# Reading a minibinder's interface with a sigma-70 factor

The starting design is a 69-residue minibinder whose two helices lie against a helical surface of an RNA polymerase sigma-70 factor from Reichenbachiella sp. All structures and changes in binding here come from computation, not measurement.

Target sequence: MSIVEEDKLINKLKNGCHQSFTNLFHLYAKKLYNFAYKYTESHAESEEIVQEVFLKIWNKKDSINPKLSFNAFVITIAKNLIFNKIKKEASRRQYRAQIASSEMITNETENNVIFADLAELANNKVESLPPKRKQIYLLRRDSGLSVKEIAAQLGIAESTVENQMNKAIKTLKSNLSNFS

Starting binder: MTKREKYLIRKIRYYRRRADYFFELRFGKNGEPPPKNLTDEEKEYLFDEFLSNLIEYLLYLIKLKEEMQ

Predicted structure:
């Protein structure tokens, strides 16, 4: 479907057209279900998320920004719903751990769950990087090495490390934009 | 209850039952495997039918909510 055709459906959706909405949602339904299942590992919860996304988009149709991708709008709603489910589960674990250990669990646990979801999404795209670029990216991210330290460790020029890092970041940003 | 509301409820039930039917054929019921061995093509068809009927079910839920306002 072209960008022009999608824009027409989005305009009709904003005007309350049911068929335009279902046509648009059909483009995302399978990907959305599979995304939800990846995190919930439950068909029942995945269907619930799809249902909640569908209803929330319809309720928010007047606030759709035509300058932004509809894909990004859908994925943002899905991520927020999944984060809320994960946050509730983390809060239950935090409460139980606090009772058992009498130590206060910081908001770092909720942030770590959010970072784990974002890191897993980014990590899946990192696996698609060429091997040398992937190696350099992981050294920077996981070991905290400077460009100079990476260059010394790998026996390559600092400009090569910078170029590979820039290409890795561009690829990761481009892949995130494809969800938009 | 109006005739329109009765119609919408009937459609909701119809599409809910169809979504459940295709879901059970694809994924099984009550933790049990599907009734028969499925090819990859059959798995895709059943999943597509499940999602299509789920979307129709959700559309008619919206229509009913609007009718009741």
């Amino acid at each position: 479907m072209s960008i022009v055709e999608e824009d027409k459906l989005i305009n009709k959706l904003k005007n309350g057209c049911h068929q335009s909405f279902t046509n648009l949602f059909h483009l995302y339904a399978k990907k959305l279900y599979n995304f939800a299942y990846k995190y919930t590992e439950s068909h029942a919860e995945s269907e619930e998320i799809v249902q909640e996304v569908f209803l929330k988009i319809w309720n928010k149709k007047d606030s759709i920004n035509p300058k932004l991708s509809f894909n990004a709008f859908v994925i943002t709603i899905a991520k927020n719903l999944i984060f809320n489910k994960i946050k509730k589960e983390a809060s239950r674990r935090q409460y139980r751990a606090q009772i058992a250990s009498s130590e206060m669990i910081t908001n770092e646990t909720e942030n770590n769950v959010i970072f784990a979801d974002l890191a897993e999404l980014a990590n899946n795209k990192v696996e698609s990087l060429p091997p040398k670029r992937k190696q350099i990216y992981l050294l920077r991210r996981d070991s905290g090495l400077s460009v100079k330290e990476i260059a010394a460790q790998l026996g390559i020029a600092e400009s090569t490390v910078e170029n590979q890092m820039n290409k890795a970041i561009k690829t990761l940003k481009s892949n995130l934009s494809n969800f938009s | 209850m109006t005739k329109r509301e009765k119609y919408l409820i009937r459609k909701i039930r119809y599409y809910r039952r169809r979504a459940d039917y295709f879901f059970e054929l694809r994924f099984g019921k009550n933790g049990e495997p599907p009734p028969k061995n499925l090819t990859d093509e059959e798995k895709e068809y059943l999943f597509d039918e499940f999602l299509s009927n789920l979307i129709e079910y959700l559309l008619y839920l919206i229509k009913l909510k609007e009718e009741m306002q």

The binder's second helix makes most of the contacts, laying hydrophobic side chains along the target from Tyr33 to Trp58 and His18, while two acidic residues pair with the target's Lys30. The first helix reaches the target's His43 and Glu47. Each design below modifies the incumbent, the best design so far, and is compared with it.

1. The first design combines Ile55Phe and Glu66Arg. The binder's Ile55 rests against the target's Thr22, Phe25 and His26, and its Glu66 hydrogen-bonds to the target's His18. Is the pair predicted to strengthen or weaken binding? To weaken it greatly. No reliable pose emerges, so crowding by the ring and loss of the hydrogen bond are only possible explanations.

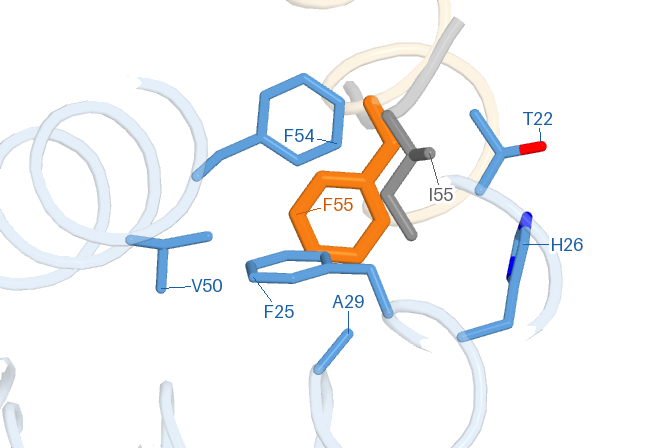
Ile55Phe near the target's Thr22, Phe25 and His26, with the old side chain gray, the new one orange and target residues blue. Only one of the repeated predictions is pictured each time, with dashes for its possible hydrogen bonds; the discussion ignores those that don't recur across predictions.

2. Next come Phe27Leu and Glu44Tyr, where the binder has a ring against the target's His43 and a salt bridge to its Lys30. Is this a neutral change for predicted binding? No, it is very detrimental. The binder has no convincing placement, and neither replacement can be blamed individually.

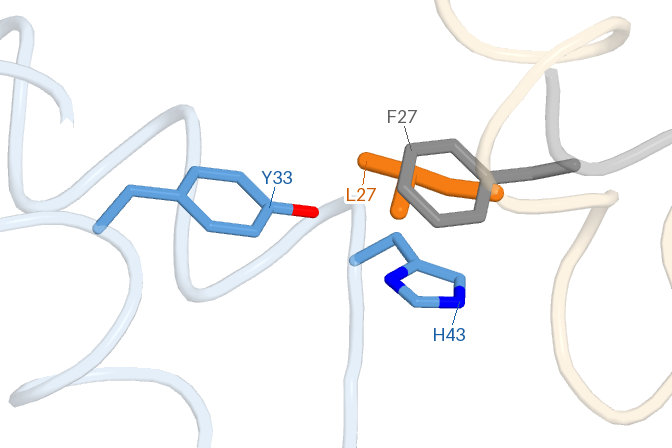
Phe27Leu with the target's Tyr33 and His43.

3. Lys63Thr shortens a side chain that lies against the target's His18. Is it expected to harm or help the complex? To harm it. The binder shifts and threonine only grazes the histidine, probably because it lacks lysine's reach.

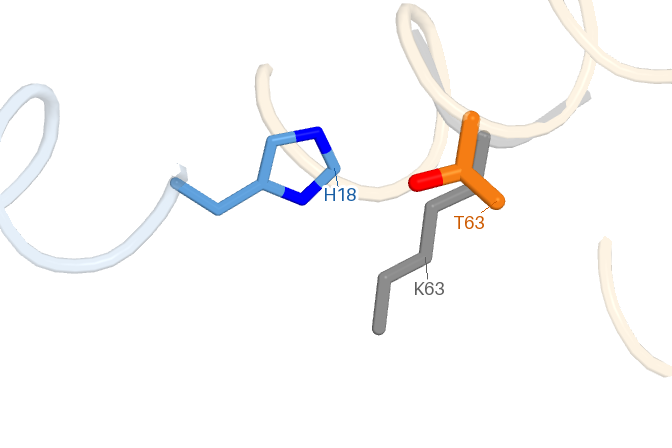
Lys63Thr with the target's His18.

4. Phe47Tyr adds a hydroxyl to a ring lying on the target's Lys30 and Tyr33, while Ile55Gly removes the side chain facing its Thr22, Phe25 and His26. Is the modelled binder stronger or weaker than the incumbent? Stronger, and it becomes the incumbent. Tyrosine keeps the ring contacts and hydrogen-bonds to the target's Asn34. Glycine touches little, but the binder's Leu58 now meets the target's Phe21 and Phe25, suggesting that less bulk lets the helix settle closer. Either replacement could be responsible.

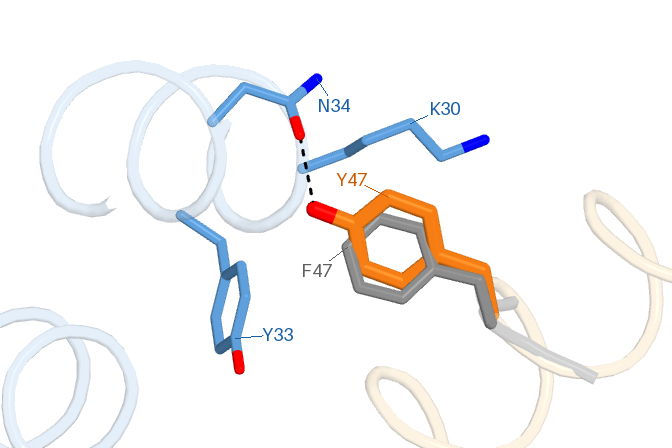
Phe47Tyr with the target's Lys30, Tyr33 and Asn34.

5. Pro35Phe changes a loop residue with no lasting target contact. Does predicted binding rise or fall? It falls. The ring finds the target's Tyr137, but the binder moves and its Tyr47 stops packing against the target's Asn34. Proline's stiffness may be worth more than an extra contact.

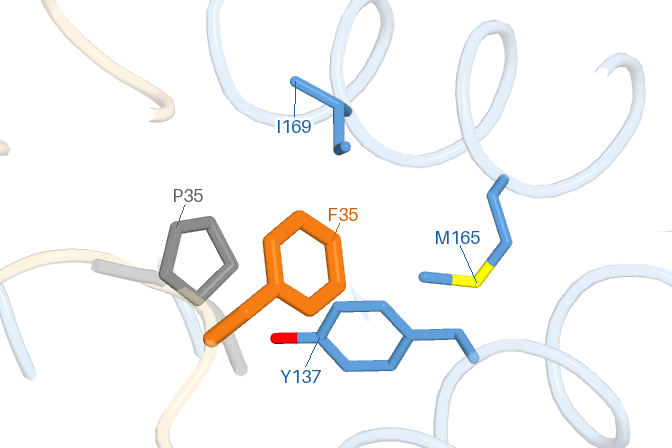
Pro35Phe with the target's Tyr137, Met165 and Ile169.

6. Asp48Gln neutralizes a partner of the target's Lys30, and Leu54His replaces a leucine nestled against the target's Phe25, Glu47 and Gln51. Does computed binding stay the same? No, it drops sharply. Histidine keeps those neighbors and hydrogen-bonds to the latter two, but the salt bridge goes, the pose changes and the binder's Tyr47 loses the target's Asn34. The new bonds apparently cannot cover these losses.

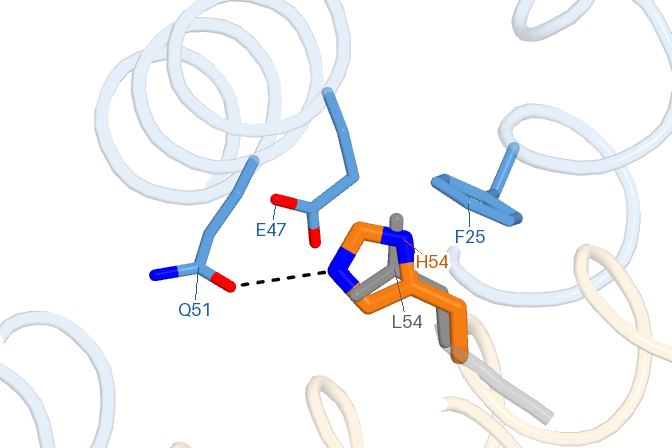
Leu54His with the target's Phe25, Glu47 and Gln51.

7. Leu54Gly, on its own, removes that same leucine from the target's Phe25, Glu47 and Gln51. Is the predicted effect harmful or helpful? Very harmful. The binder shifts, and this position retains only a backbone hydrogen bond to the target's Gln51. Lost hydrophobic packing is a likely cause, and glycine may also loosen the helix.

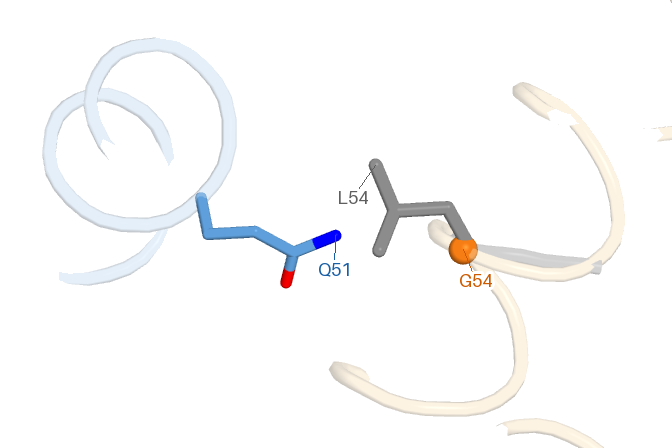
Leu54Gly with the target's Gln51.

8. Phe50Leu shrinks a residue touching the target's Tyr33, while Leu51Tyr enlarges one touching its Ala29 and Lys30. Should we expect a stronger binder or a weaker one? A much weaker one. The new leucine hardly reaches the target, and tyrosine lies against the target's Phe25, Ala29 and Val50. Although the first helix gains contacts, the shifted binder loses its Tyr47 hydrogen bond and Asp48 salt bridge. Moving bulk between these neighbors seems to spoil the fit.

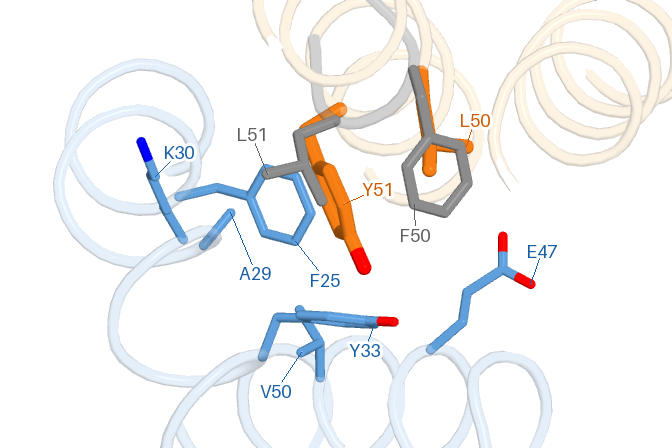
Leu51Tyr and Phe50Leu with the target's Phe25, Ala29, Lys30, Tyr33, Glu47 and Val50.

9. Arg16Lys swaps one positive residue for another at a salt bridge with the target's Glu47. Is it predicted to strengthen or weaken binding? Neither, and the incumbent stays. Lysine makes little contact with the glutamate, but the binder's Ile9, Ile12 and Arg13 move against the target's Ala122, which may compensate.

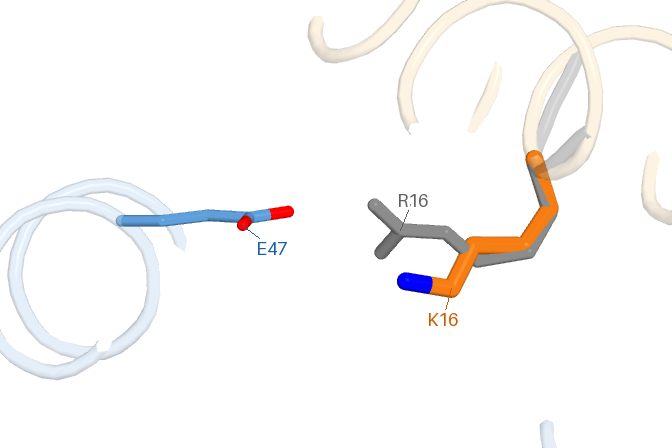
Arg16Lys with the target's Glu47.

10. Arg16Gln puts an uncharged side chain at that bridge to the target's Glu47. Is this neutral in the prediction? No, it is strongly detrimental, leaving no dependable pose. Since lysine is tolerated, positive charge here seems to matter more than arginine's exact geometry.

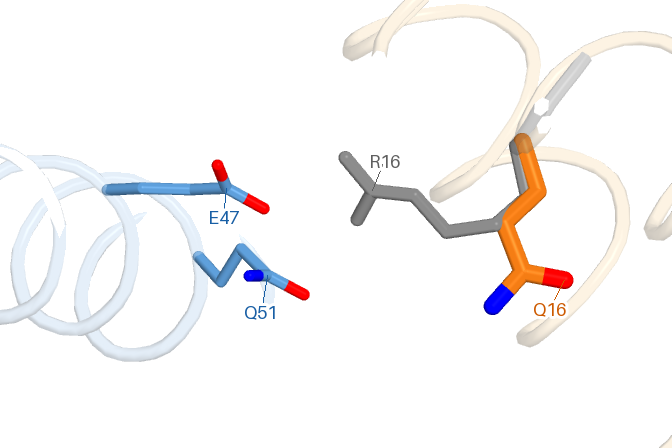
Arg16Gln with the target's Glu47 and Gln51.

11. Tyr47Lys replaces the ring touching the target's Lys30, Tyr33 and Asn34, and Leu59Gln replaces a leucine against its His18 and Phe21. Does the pair hurt or help the modelled complex? It hurts. In a shifted pose, lysine still hydrogen-bonds to the target's Asn34 and glutamine bonds to its Thr22, but packing against its Lys30 and Phe21 disappears. Polar contacts look like poor substitutes, though the two effects cannot be separated.

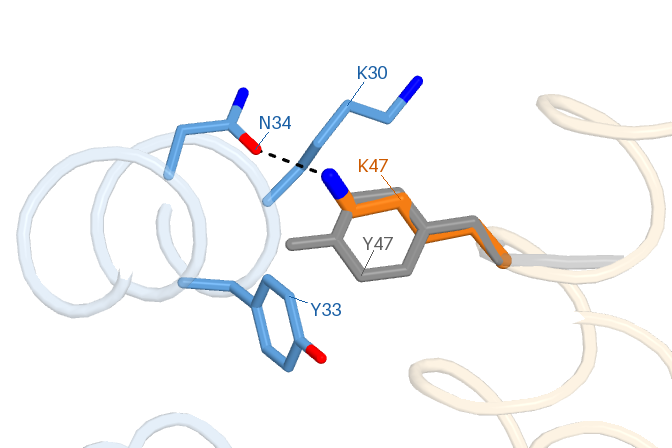
Tyr47Lys with the target's Lys30, Tyr33 and Asn34.

12. Gly55Lys restores a side chain where glycine just brushes the target's Phe21 and Phe25. Is the predicted binder stronger or weaker? Weaker. Lysine touches the target's Thr22 and Phe25, but the binder's Tyr47, Leu54 and Ile62 each lose a contact, and its Asp20 approaches the target's like-charged Glu47. Bulk here may prop the helix away from its best position.

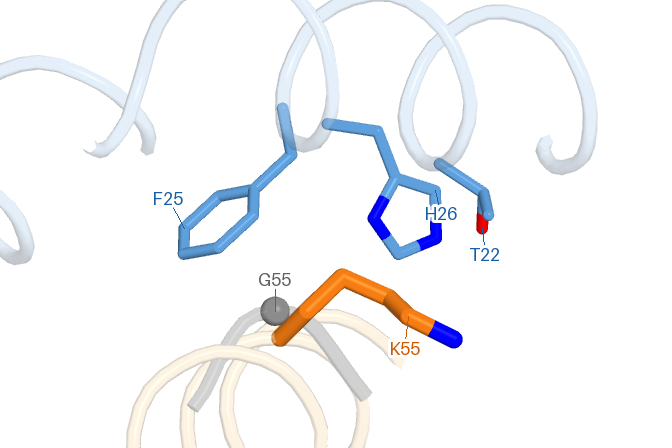
Gly55Lys with the target's Thr22, Phe25 and His26.

13. Leu59Ser alone changes the leucine lying on the target's His18 and Phe21. Is binding expected to tighten or loosen? To loosen greatly. Serine trades both contacts for a hydrogen bond to the target's Thr22. As with glutamine, that bond appears unable to replace a nonpolar side chain covering aromatic rings.

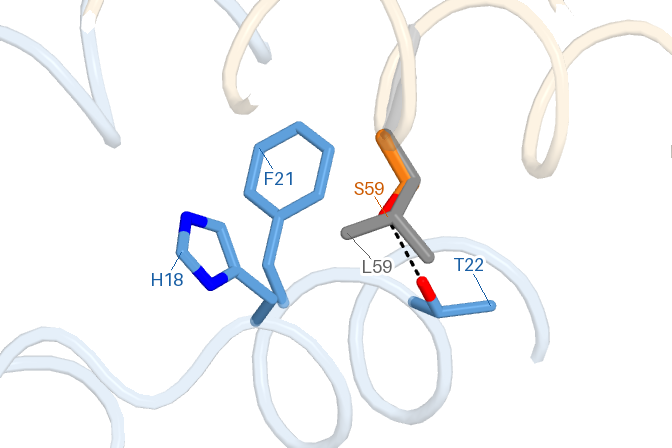
Leu59Ser with the target's His18, Phe21 and Thr22.

14. Phe23Lys puts a flexible, charged side chain where a ring rests on the target's His43. Is that neutral for computed binding? No, it is beneficial, and this becomes the incumbent. Lysine still lies against the histidine, hydrogen-bonds to its backbone and forms a salt bridge with the target's Glu47. As the binder shifts, its Phe27 also reaches the target's Tyr33. The gain plausibly comes from keeping the packing while adding a complementary charge.

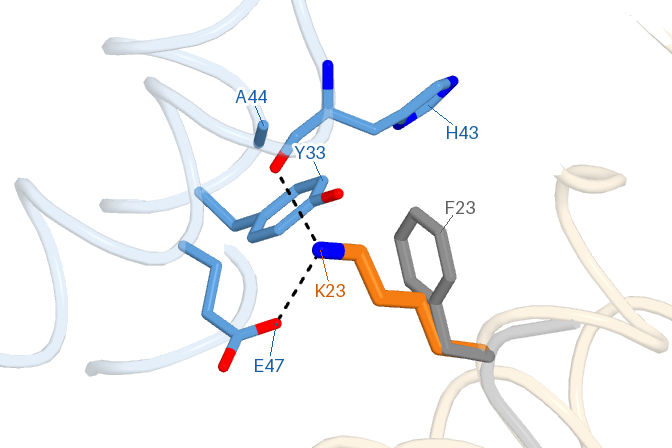
Phe23Lys with the target's Tyr33, His43, Ala44 and Glu47.

15. Tyr47Phe removes the hydroxyl bonded to the target's Asn34 from the ring against its Lys30 and Tyr33. Is the predicted effect harmful or helpful? Roughly neutral, so tyrosine stays. The ring keeps both neighbors despite a shift in pose. The hydrogen bond looks dispensable here, hinting that Ile55Gly mattered more in design 4, although the binder has changed since then.

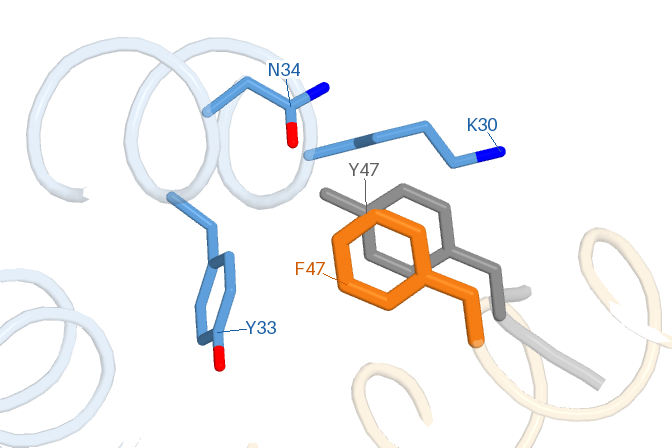
Tyr47Phe with the target's Lys30, Tyr33 and Asn34.

16. Phe50Ile replaces a ring touching the target's Tyr33 and Glu47, and Leu58Phe enlarges a residue among its Phe21, Phe25, Gln51 and Leu55. Does the model give a stronger or weaker binder? A far weaker one. Isoleucine makes no steady contact, the new ring exchanges the target's Leu55 for Val50, and the displaced binder's Lys23 leaves the target's His43. Both designs that shrink the binder's Phe50 fare badly, but each carries a second replacement.

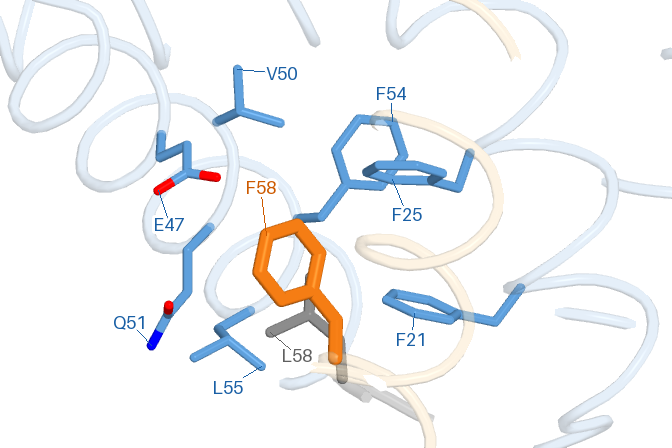
Leu58Phe with the target's Phe21, Phe25, Val50, Gln51 and Leu55.

17. Lys6Tyr changes a residue skimming the target's Leu176 and Ser177, and Glu44Ala removes a salt bridge to its Lys30. Is predicted binding strengthened or weakened? It is about the same, and neither replacement is kept. Tyrosine only brushes the target's Phe179, and alanine has no stable contact. The binder's Asp48 may be partner enough for the target's Lys30.

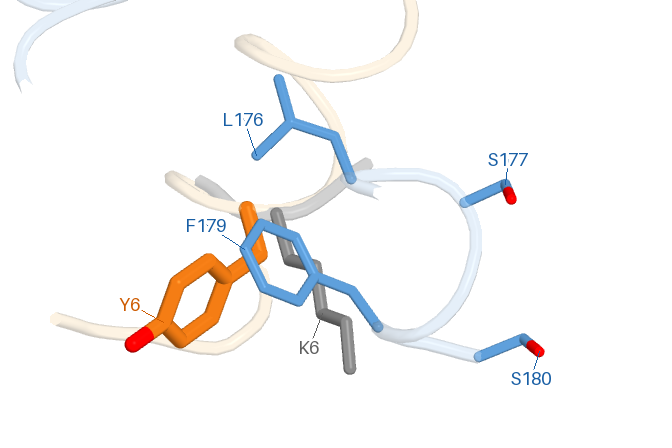
Lys6Tyr with the target's Leu176, Ser177, Phe179 and Ser180.

18. Glu44Lys reverses the charge facing the target's Lys30, while Lys63Arg changes the residue against its His18. Is the pair neutral for modelled binding? Yes, and the incumbent stands. Arginine preserves the histidine contact. The new lysine sits near a like charge, perhaps offset by fresh contacts with the target's Ala122, Arg140 and Leu176.

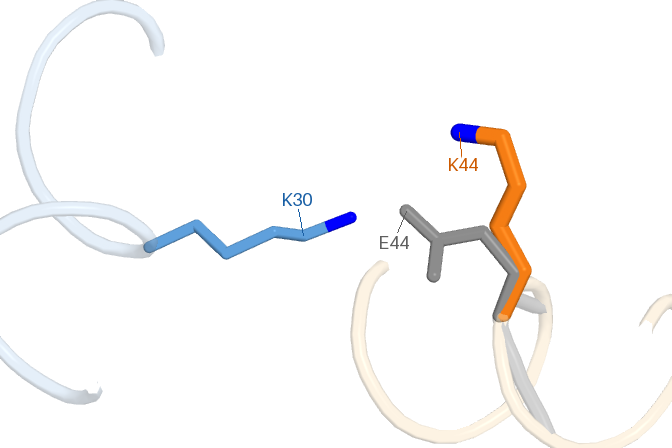
Glu44Lys with the target's Lys30.

The best design overall is design 14, carrying Phe23Lys, Phe47Tyr and Ile55Gly. It is predicted to bind far better than the start, with a confidently modelled interface.

Final binder: MTKREKYLIRKIRYYRRRADYFKELRFGKNGEPPPKNLTDEEKEYLYDEFLSNLGEYLLYLIKLKEEMQ

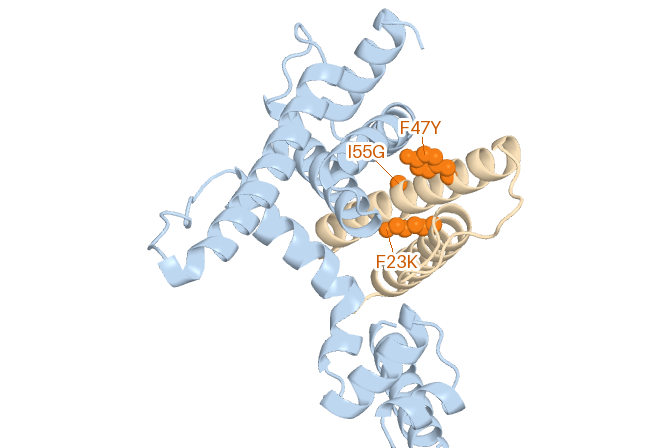
The final complex, with the target pale blue, the binder pale orange and side chains that differ from the start as orange spheres.

The predictions favor a binder that lays a hydrophobic helix face along the target's Phe21, Phe25 and Tyr33. Binder Leu54 and Leu59 have the clearest support, while the case for Phe50, Leu51 and Leu58 rests on paired replacements. Binder position 47 does well with either aromatic ring tried, position 55 appears to prefer minimal bulk, and position 63 suits a long side chain that reaches the target's His18.

They also favor positive charge at binder positions 16 and 23, near the target's Glu47. Opposite its Lys30, the binder's Asp48 seems worth keeping, whereas Glu44 looks replaceable. The changes to avoid are neutralizing position 16, replacing the loop's Pro35 with a bulky ring, and giving up hydrophobic packing for a hydrogen bond.